The starting design is a nanobody directed at a response regulator transcription factor from Pseudomonadota, or possibly one domain of that protein. It has no well-defined resting place on the target, so its contacts cannot be read reliably.

Target: MTCLICVVDDDASFRSAITSLLHSIGYTVAAFGSAEEFLDSGRVADTACLISDVQMSGMNGFELQTRLRENGQQLPIIFVAASPGEKAREQAVRSGALAFLGKPFSEDKLMSLLDQVDRDLRSG

Starting nanobody: EVKLVESGGGLVQPGGSLRLSCAASGSTLSMYNMGWYRQTPGKQRDLVADIMVTGDTSYGDSVKGRFTISRDNTKNTVYLQMNSLKPEDTAVYYCYGYNIYAQHYWGQGTQVTVSS

The two are predicted to dock like this:
Amino acid sequence: MTCLICVVDDDASFRSAITSLLHSIGYTVAAFGSAEEFLDSGRVADTACLISDVQMSGMNGFELQTRLRENGQQLPIIFVAASPGEKAREQAVRSGALAFLGKPFSEDKLMSLLDQVDRDLRSG
Amino acid sequence: EVKLVESGGGLVQPGGSLRLSCAASGSTLSMYNMGWYRQTPGKQRDLVADIMVTGDTSYGDSVKGRFTISRDNTKNTVYLQMNSLKPEDTAVYYCYGYNIYAQHYWGQGTQVTVSS
């Protein structure tokens, strides 16, 4: 069984790179250039894990998380940021994000996180 | 159901050290983000330290350089090593954790008292 991983990032190069990586290791991926596109996509309910940039024009990653919770969606979220700071990390922890990674991040870290999400879905 | 039980609190003189432990039962902690809050009477809980599933750690400004959070997944336990303790560190210390779906769990708390 392959999990759907959704990616939200306004950087087209990052979206392409992460989509290629995740496909190569066997995940189904849907990528979106904005939080609004993801929310309107019809894919939210099928998403096993969301990888979202924090710093985006329009709705940012934390606002996206808040919107998902208001709609009753509690899905694992990995936040990524090019310029991570302690305040943003603290906010990610308080909000219950699965992880907060600086770009560029270790491919091994991401794969380990997603493997554990996949295992949790199968066991549950 | 995850249950978190703190231990290692007590009375210590300023400048002393304590090591708090948080043992979990009911689930393994390997996919939990874990941490410690503390609370003094009449105040809100303050974030002391956290350790994410990635191994990354963070500390509150007042404890940086003095406290160290760590985890031992083989013992299903999270630790808070507290060095150079000050009277201002006196509080009830709560272990907390949350899973990949942001379900949060709290321990009952352990008292730390730093007094000359």

All structures here are computer-generated, and all binding effects are predicted from them rather than measured. Residues are numbered sequentially along each chain, not by an antibody convention. Each trial mutates the parent, the best nanobody so far.

## Trial 1: M52F

The M52F mutation is predicted to compromise affinity for the target. It replaces a flexible methionine in CDR2 with a rigid aromatic ring. Neither version of the nanobody settles into a dependable pose, so no contact explains the loss. M52 stays.

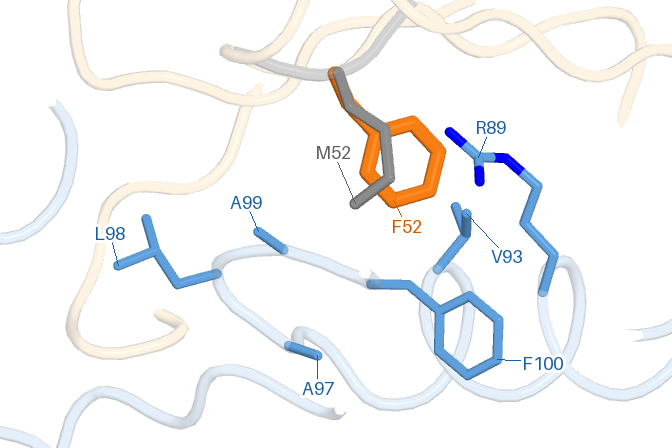
M52F near target R89, V93 and A97 to F100, with the old side chain gray, the new one orange and target residues blue. Here and below, any dashes link polar atoms that lie close in one sampled model; the text follows the consensus of the predictions, so the two can differ.

## Trial 2: N33L

In the N33L variant, the modelled interaction with the target is weakened. Leucine removes a polar amide from CDR1 while keeping a similar shape. With placement uncertain both before and after, the cause is unclear, and the mutation is dropped.

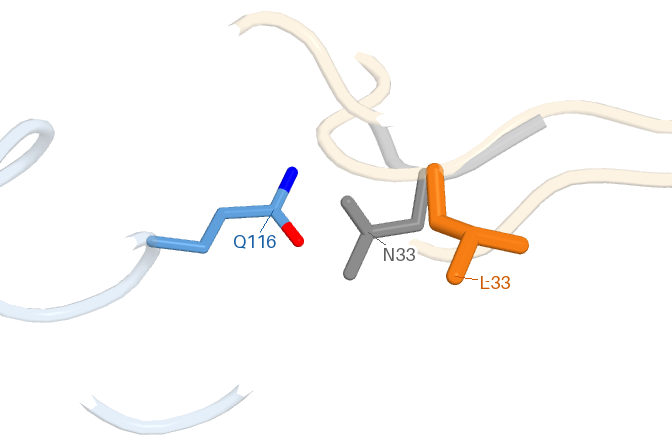
N33L and target Q116, with the old binder laid onto the new pose.

## Trial 3: S58R

Against the parent, S58R is computed to be weaker. A small hydroxyl side chain in CDR2 gives way to a long, positively charged one. The complex remains too poorly defined to say why this hurts, and serine is retained.

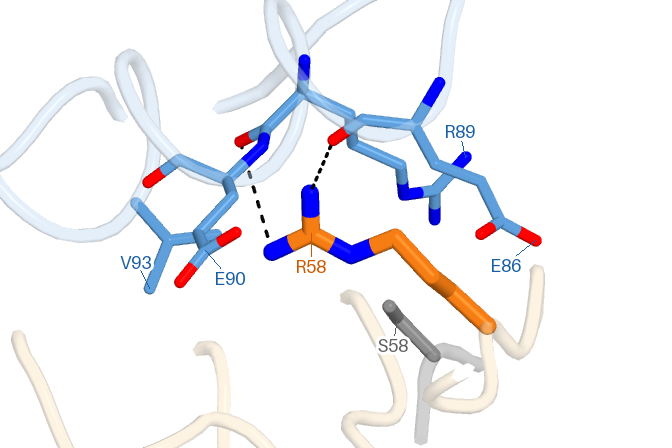
S58R with target E86, R89, E90 and V93.

## Trial 4: V53I

Relative to the parent, V53I seems to favor predicted complex formation. The nanobody now takes up a credible pose, with I53 of CDR2 resting against L113 on a target helix. Isoleucine is valine with an extra carbon, and that added nonpolar reach may help seat the loop. This variant becomes the parent.

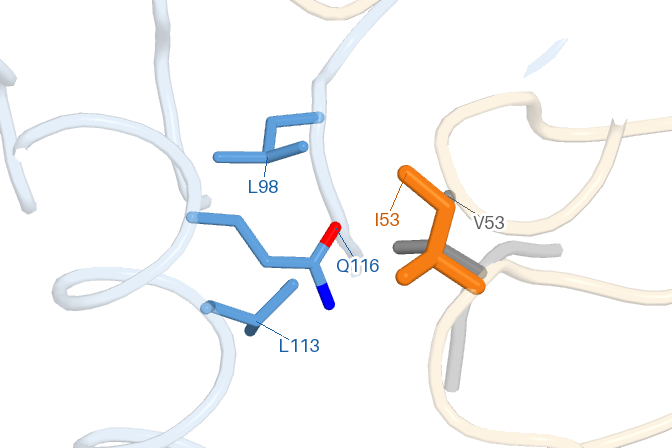
V53I with target L98, L113 and Q116.

## Trial 5: Y98W

The predicted affinity of Y98W comes out far behind the parent's. Y98 in CDR3 lies against target V93, G96 and A97, where a helix runs into a loop, and hydrogen-bonds to the backbone of A97. Tryptophan leaves the pose unresolved. It is bulkier and lacks tyrosine's hydroxyl, and either difference could spoil the fit. The parent stands.

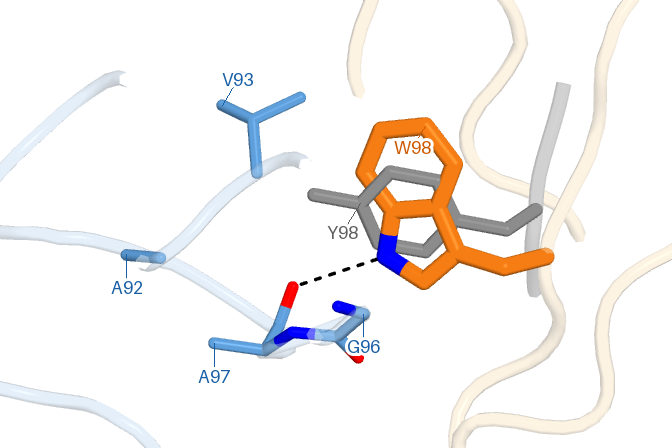
Y98W with target A92, V93, G96 and A97.

## Trial 6: D56T

The D56T mutation sharply lowers the expected affinity. In the parent, D56 of CDR2 forms a salt bridge with the target's helical K109. Neutral threonine cannot supply that charge pairing, which may be why the variant has no stable placement. Aspartate is kept.

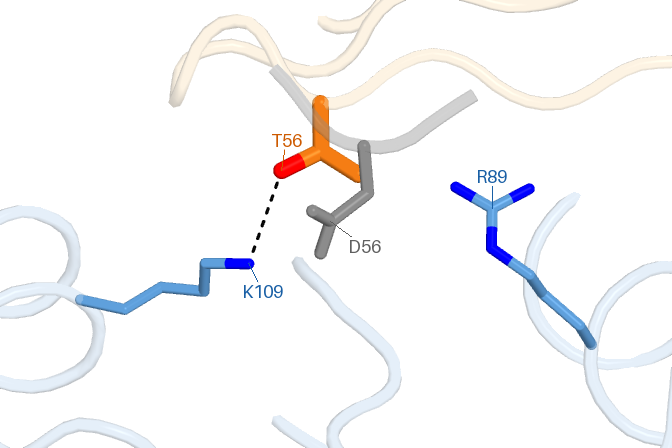
D56T with target R89 and K109.

## Trial 7: T54F

In the T54F variant, the predicted interaction is greatly weakened. T54 of CDR2 fits against target K109 and L113, a helical turn apart, whereas the phenylalanine variant cannot be placed reliably. A ring probably needs more room than this helix face allows, despite the nonpolar leucine nearby. The mutation is discarded.

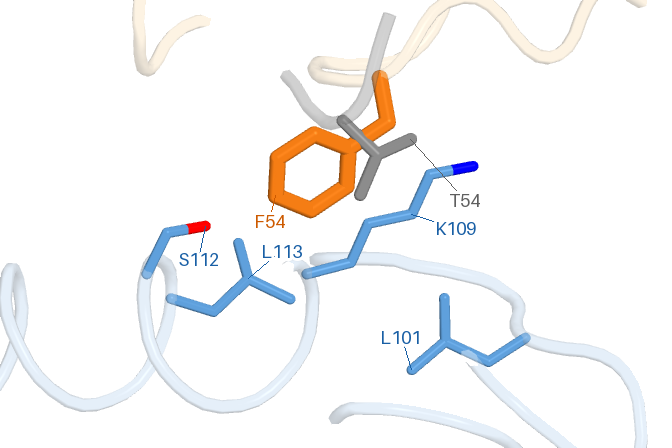
T54F with target L101, K109, S112 and L113.

## Trial 8: Y98L

Y98L is modelled as much weaker than the parent. Leucine keeps this CDR3 position hydrophobic, but offers neither a flat ring for target V93, G96 and A97 nor a hydrogen-bonding group for the A97 backbone. The pose becomes uncertain. With a larger and a smaller replacement both faring badly, hydrophobicity alone appears insufficient, and Y98 remains.

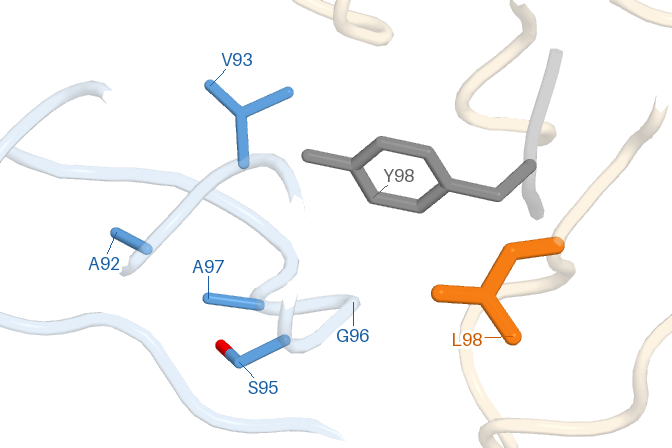
Y98L with target A92, V93, S95, G96 and A97.

## Trial 9: Y101R

Relative to the parent, Y101R seems to leave predicted complex formation about unaffected. Y101 in CDR3 touches target P76 and D120 and hydrogen-bonds to the latter. Arginine gives up the packing but forms a salt bridge with D120, plausibly an even exchange. The parent keeps its tyrosine.

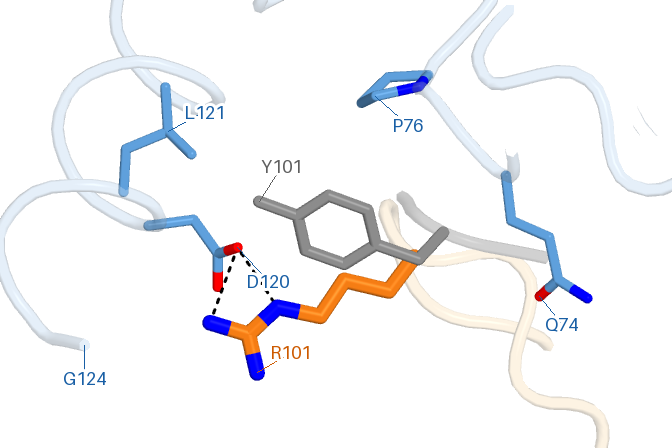
Y101R with target Q74, P76, D120, L121 and G124.

## Trial 10: M52F

The computed affinity of M52F, now made in the parent carrying I53, comes out far ahead. Methionine contacts only A99 on a target strand, while phenylalanine also reaches the target's neighboring F100 and helical R89 and V93. The ring appears to fill the space between helix and strand, outweighing a lost hydrogen bond from binder S58 to target R89.

The same mutation was unfavorable in trial 1, and the two parents differ only at position 53. A larger side chain may pay off only once its loop is seated. F52 is carried forward.

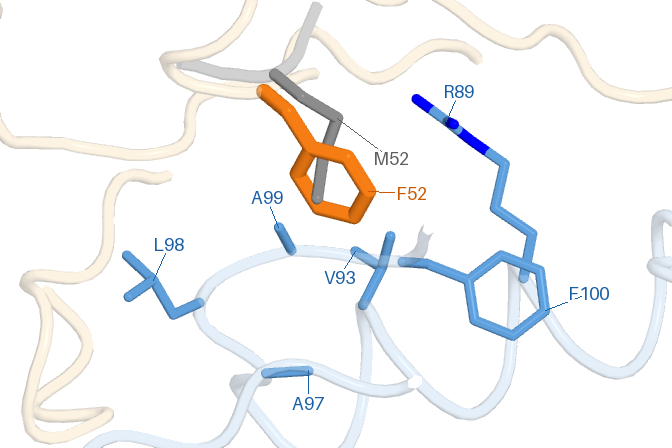
M52F with target R89, V93, A97, L98, A99 and F100.

## Trial 11: N33E

The N33E mutation is predicted to compromise affinity severely. N33 in CDR1 hydrogen-bonds to the backbone of target loop residues A97 and L98, and with glutamate the complex loses definition. The longer, charged side chain cannot donate hydrogen bonds as an amide does, and may be costly to bury beside these nonpolar residues. It is not adopted.

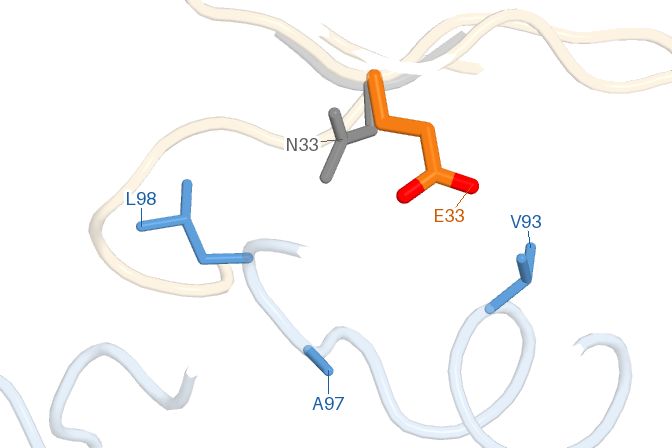
N33E with target V93, A97 and L98.

## Trial 12: H104D

In the H104D variant, the computed interaction is much weakened. H104 of CDR3 only grazes target V93, R94 and G96, yet aspartate leaves the nanobody without a clear position. Such light contacts do not explain so large a loss, although an effect on the loop's shape is possible. Histidine stays.

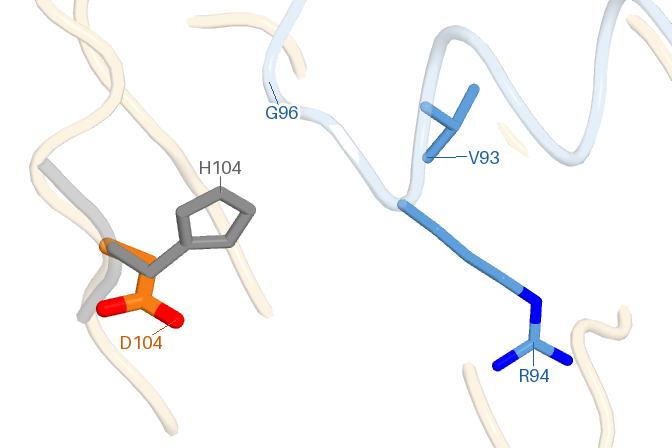
H104D with target V93, R94 and G96.

## Trial 13: Y98F

Against the parent, Y98F is expected to be far weaker. Phenylalanine preserves the ring that meets target V93, G96 and A97 and removes only the hydroxyl, yet no trustworthy pose survives. This points to the hydrogen bond with the A97 backbone as a key feature, consistent with the tryptophan and leucine results. Y98 is retained.

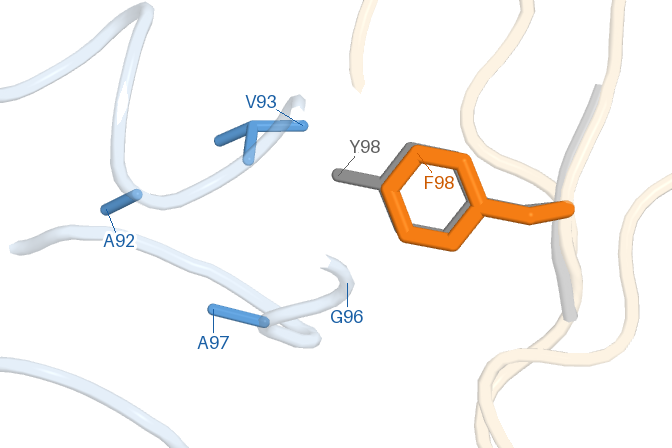
Y98F with target A92, V93, G96 and A97.

## Trial 14: Y96K

Relative to the parent, Y96K seems to strongly disfavor complex formation in the model. Y96, at the base of CDR3, leans on target V93; with lysine, the docking becomes doubtful. A flexible, charged chain is probably a poor substitute for a ring beside valine. The parent is unchanged.

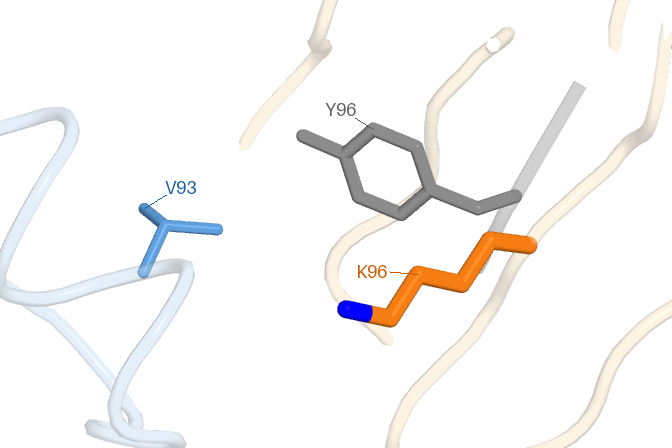
Y96K with target V93.

## Trial 15: N33L

The predicted affinity of N33L, set against the parent carrying F52 and I53, comes out far ahead. Asparagine's hydrogen bonds to the backbone of target A97 and L98 give way to leucine packing against target V93, and the nanobody shifts. Binder L29 now meets target D120, and binder S30 both touches and hydrogen-bonds to target Q116. Binder M31, Y37 and L47 lose contact with target Q116, R94 and E90, respectively.

The gain probably reflects this reseating as well as the new nonpolar contact. Since N33L lost ground in trial 2, its value depends on the CDR2 mutations made since. It enters the parent.

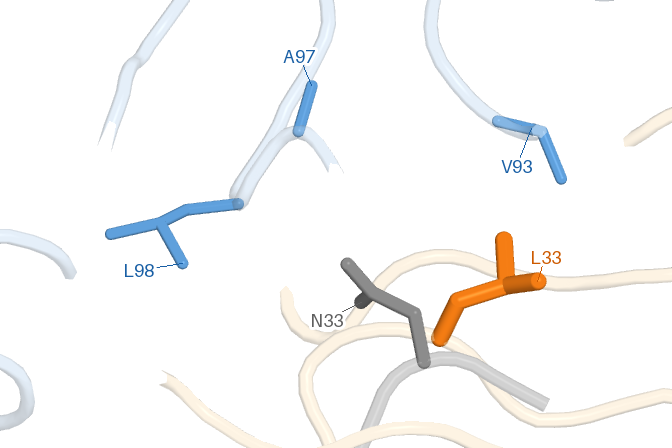
N33L with target V93, A97 and L98.

## Trial 16: I100F

The I100F mutation is predicted to leave affinity roughly intact. Either side chain at this CDR3 position nestles among target P76, L98, V117, D120 and L121. Elsewhere, binder I53 picks up target Q116 and binder A102 picks up target G96, with no clear benefit. This largely hydrophobic patch seems content with either shape, and I100 stays.

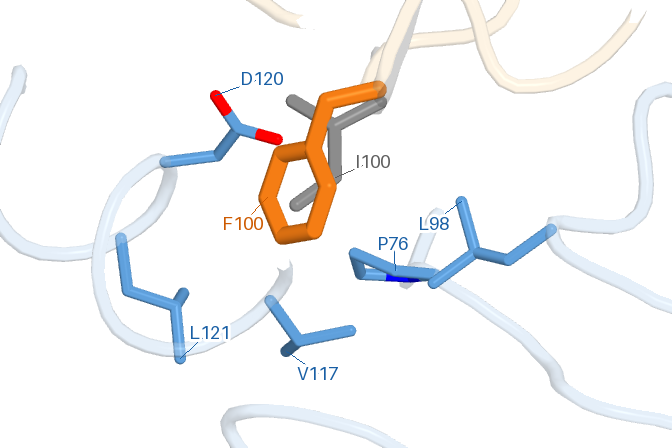
I100F with target P76, L98, V117, D120 and L121.

## Trial 17: F52Y

In the F52Y variant, the modelled interaction is essentially preserved. Both rings lie against target R89, V93, L98, A99 and F100, and the added hydroxyl finds no hydrogen-bond partner on the target. The ring appears to do the work, so the parent continues with F52.

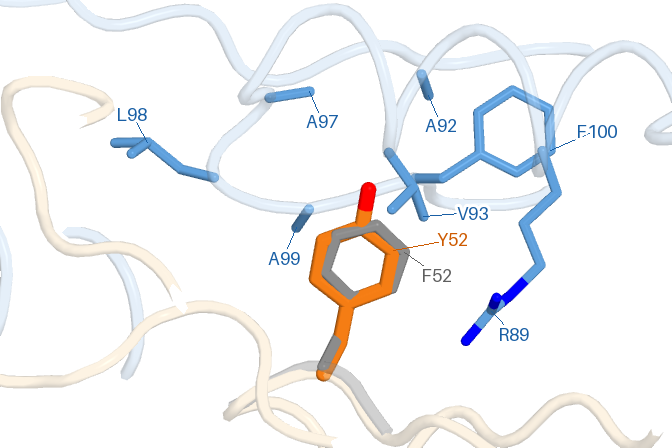
F52Y with target R89, A92, V93 and A97 to F100.

## Trial 18: L33I

L33I is computed to be far weaker than the parent. Leucine contacts target V93, but its isomer leaves the nanobody's placement in doubt. Isoleucine branches closer to the backbone, which may crowd the site or disturb CDR1. Leucine and the tolerated asparagine both branch a carbon farther out, suggesting that shape matters alongside polarity. L33 is kept.

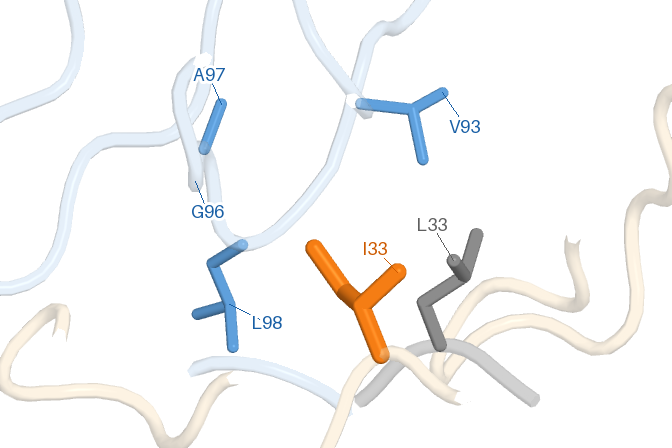
L33I with target V93, G96, A97 and L98.

## What the target wants

The best design comes from trial 15 and carries N33L, M52F and V53I. It has a well-defined modelled interface and is predicted to bind far better than the starting nanobody.

Final nanobody: EVKLVESGGGLVQPGGSLRLSCAASGSTLSMYLMGWYRQTPGKQRDLVADIFITGDTSYGDSVKGRFTISRDNTKNTVYLQMNSLKPEDTAVYYCYGYNIYAQHYWGQGTQVTVSS

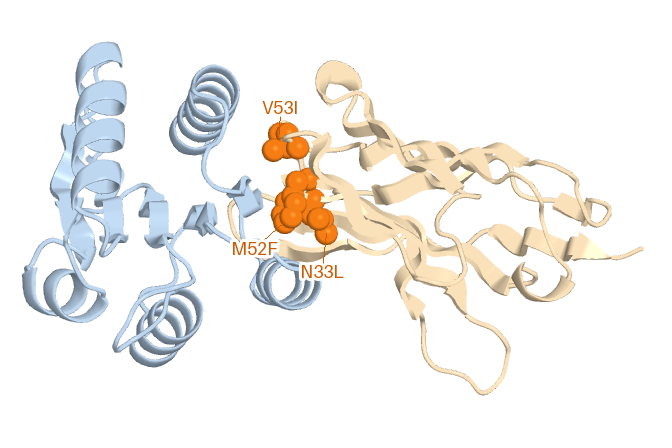
The whole final complex, with the target pale blue, the binder pale orange and side chains that differ from the start as orange spheres.

The predictions favor a hydrophobic center around target V93 and the stretch from G96 to F100. On the binder, this calls for phenylalanine or tyrosine at 52, leucine at 33, and tyrosine at 98 to hydrogen-bond with the target's A97 backbone. Isoleucine or phenylalanine at binder position 100 covers the patch around target P76, V117 and L121. I53 helps establish a pose, although it is not among the final contacts, and the gains at 52 and 33 appear only in parents that contain it.

Polar contacts border this center. In the final model, binder D50 and D56 form salt bridges with target R89, D56 having earlier paired with K109. Binder S30 and Y32 hydrogen-bond to target Q116 and D120, and Y32 also lies against target L98, L113 and V117. D50, S30 and Y32 are never mutated, so their importance rests on the modelled contacts alone.

The predictions argue against losing the hydroxyl at binder position 98 or the charge at 56, and against placing a bulky ring at 54, glutamate or isoleucine at 33, lysine at 96 or aspartate at 104.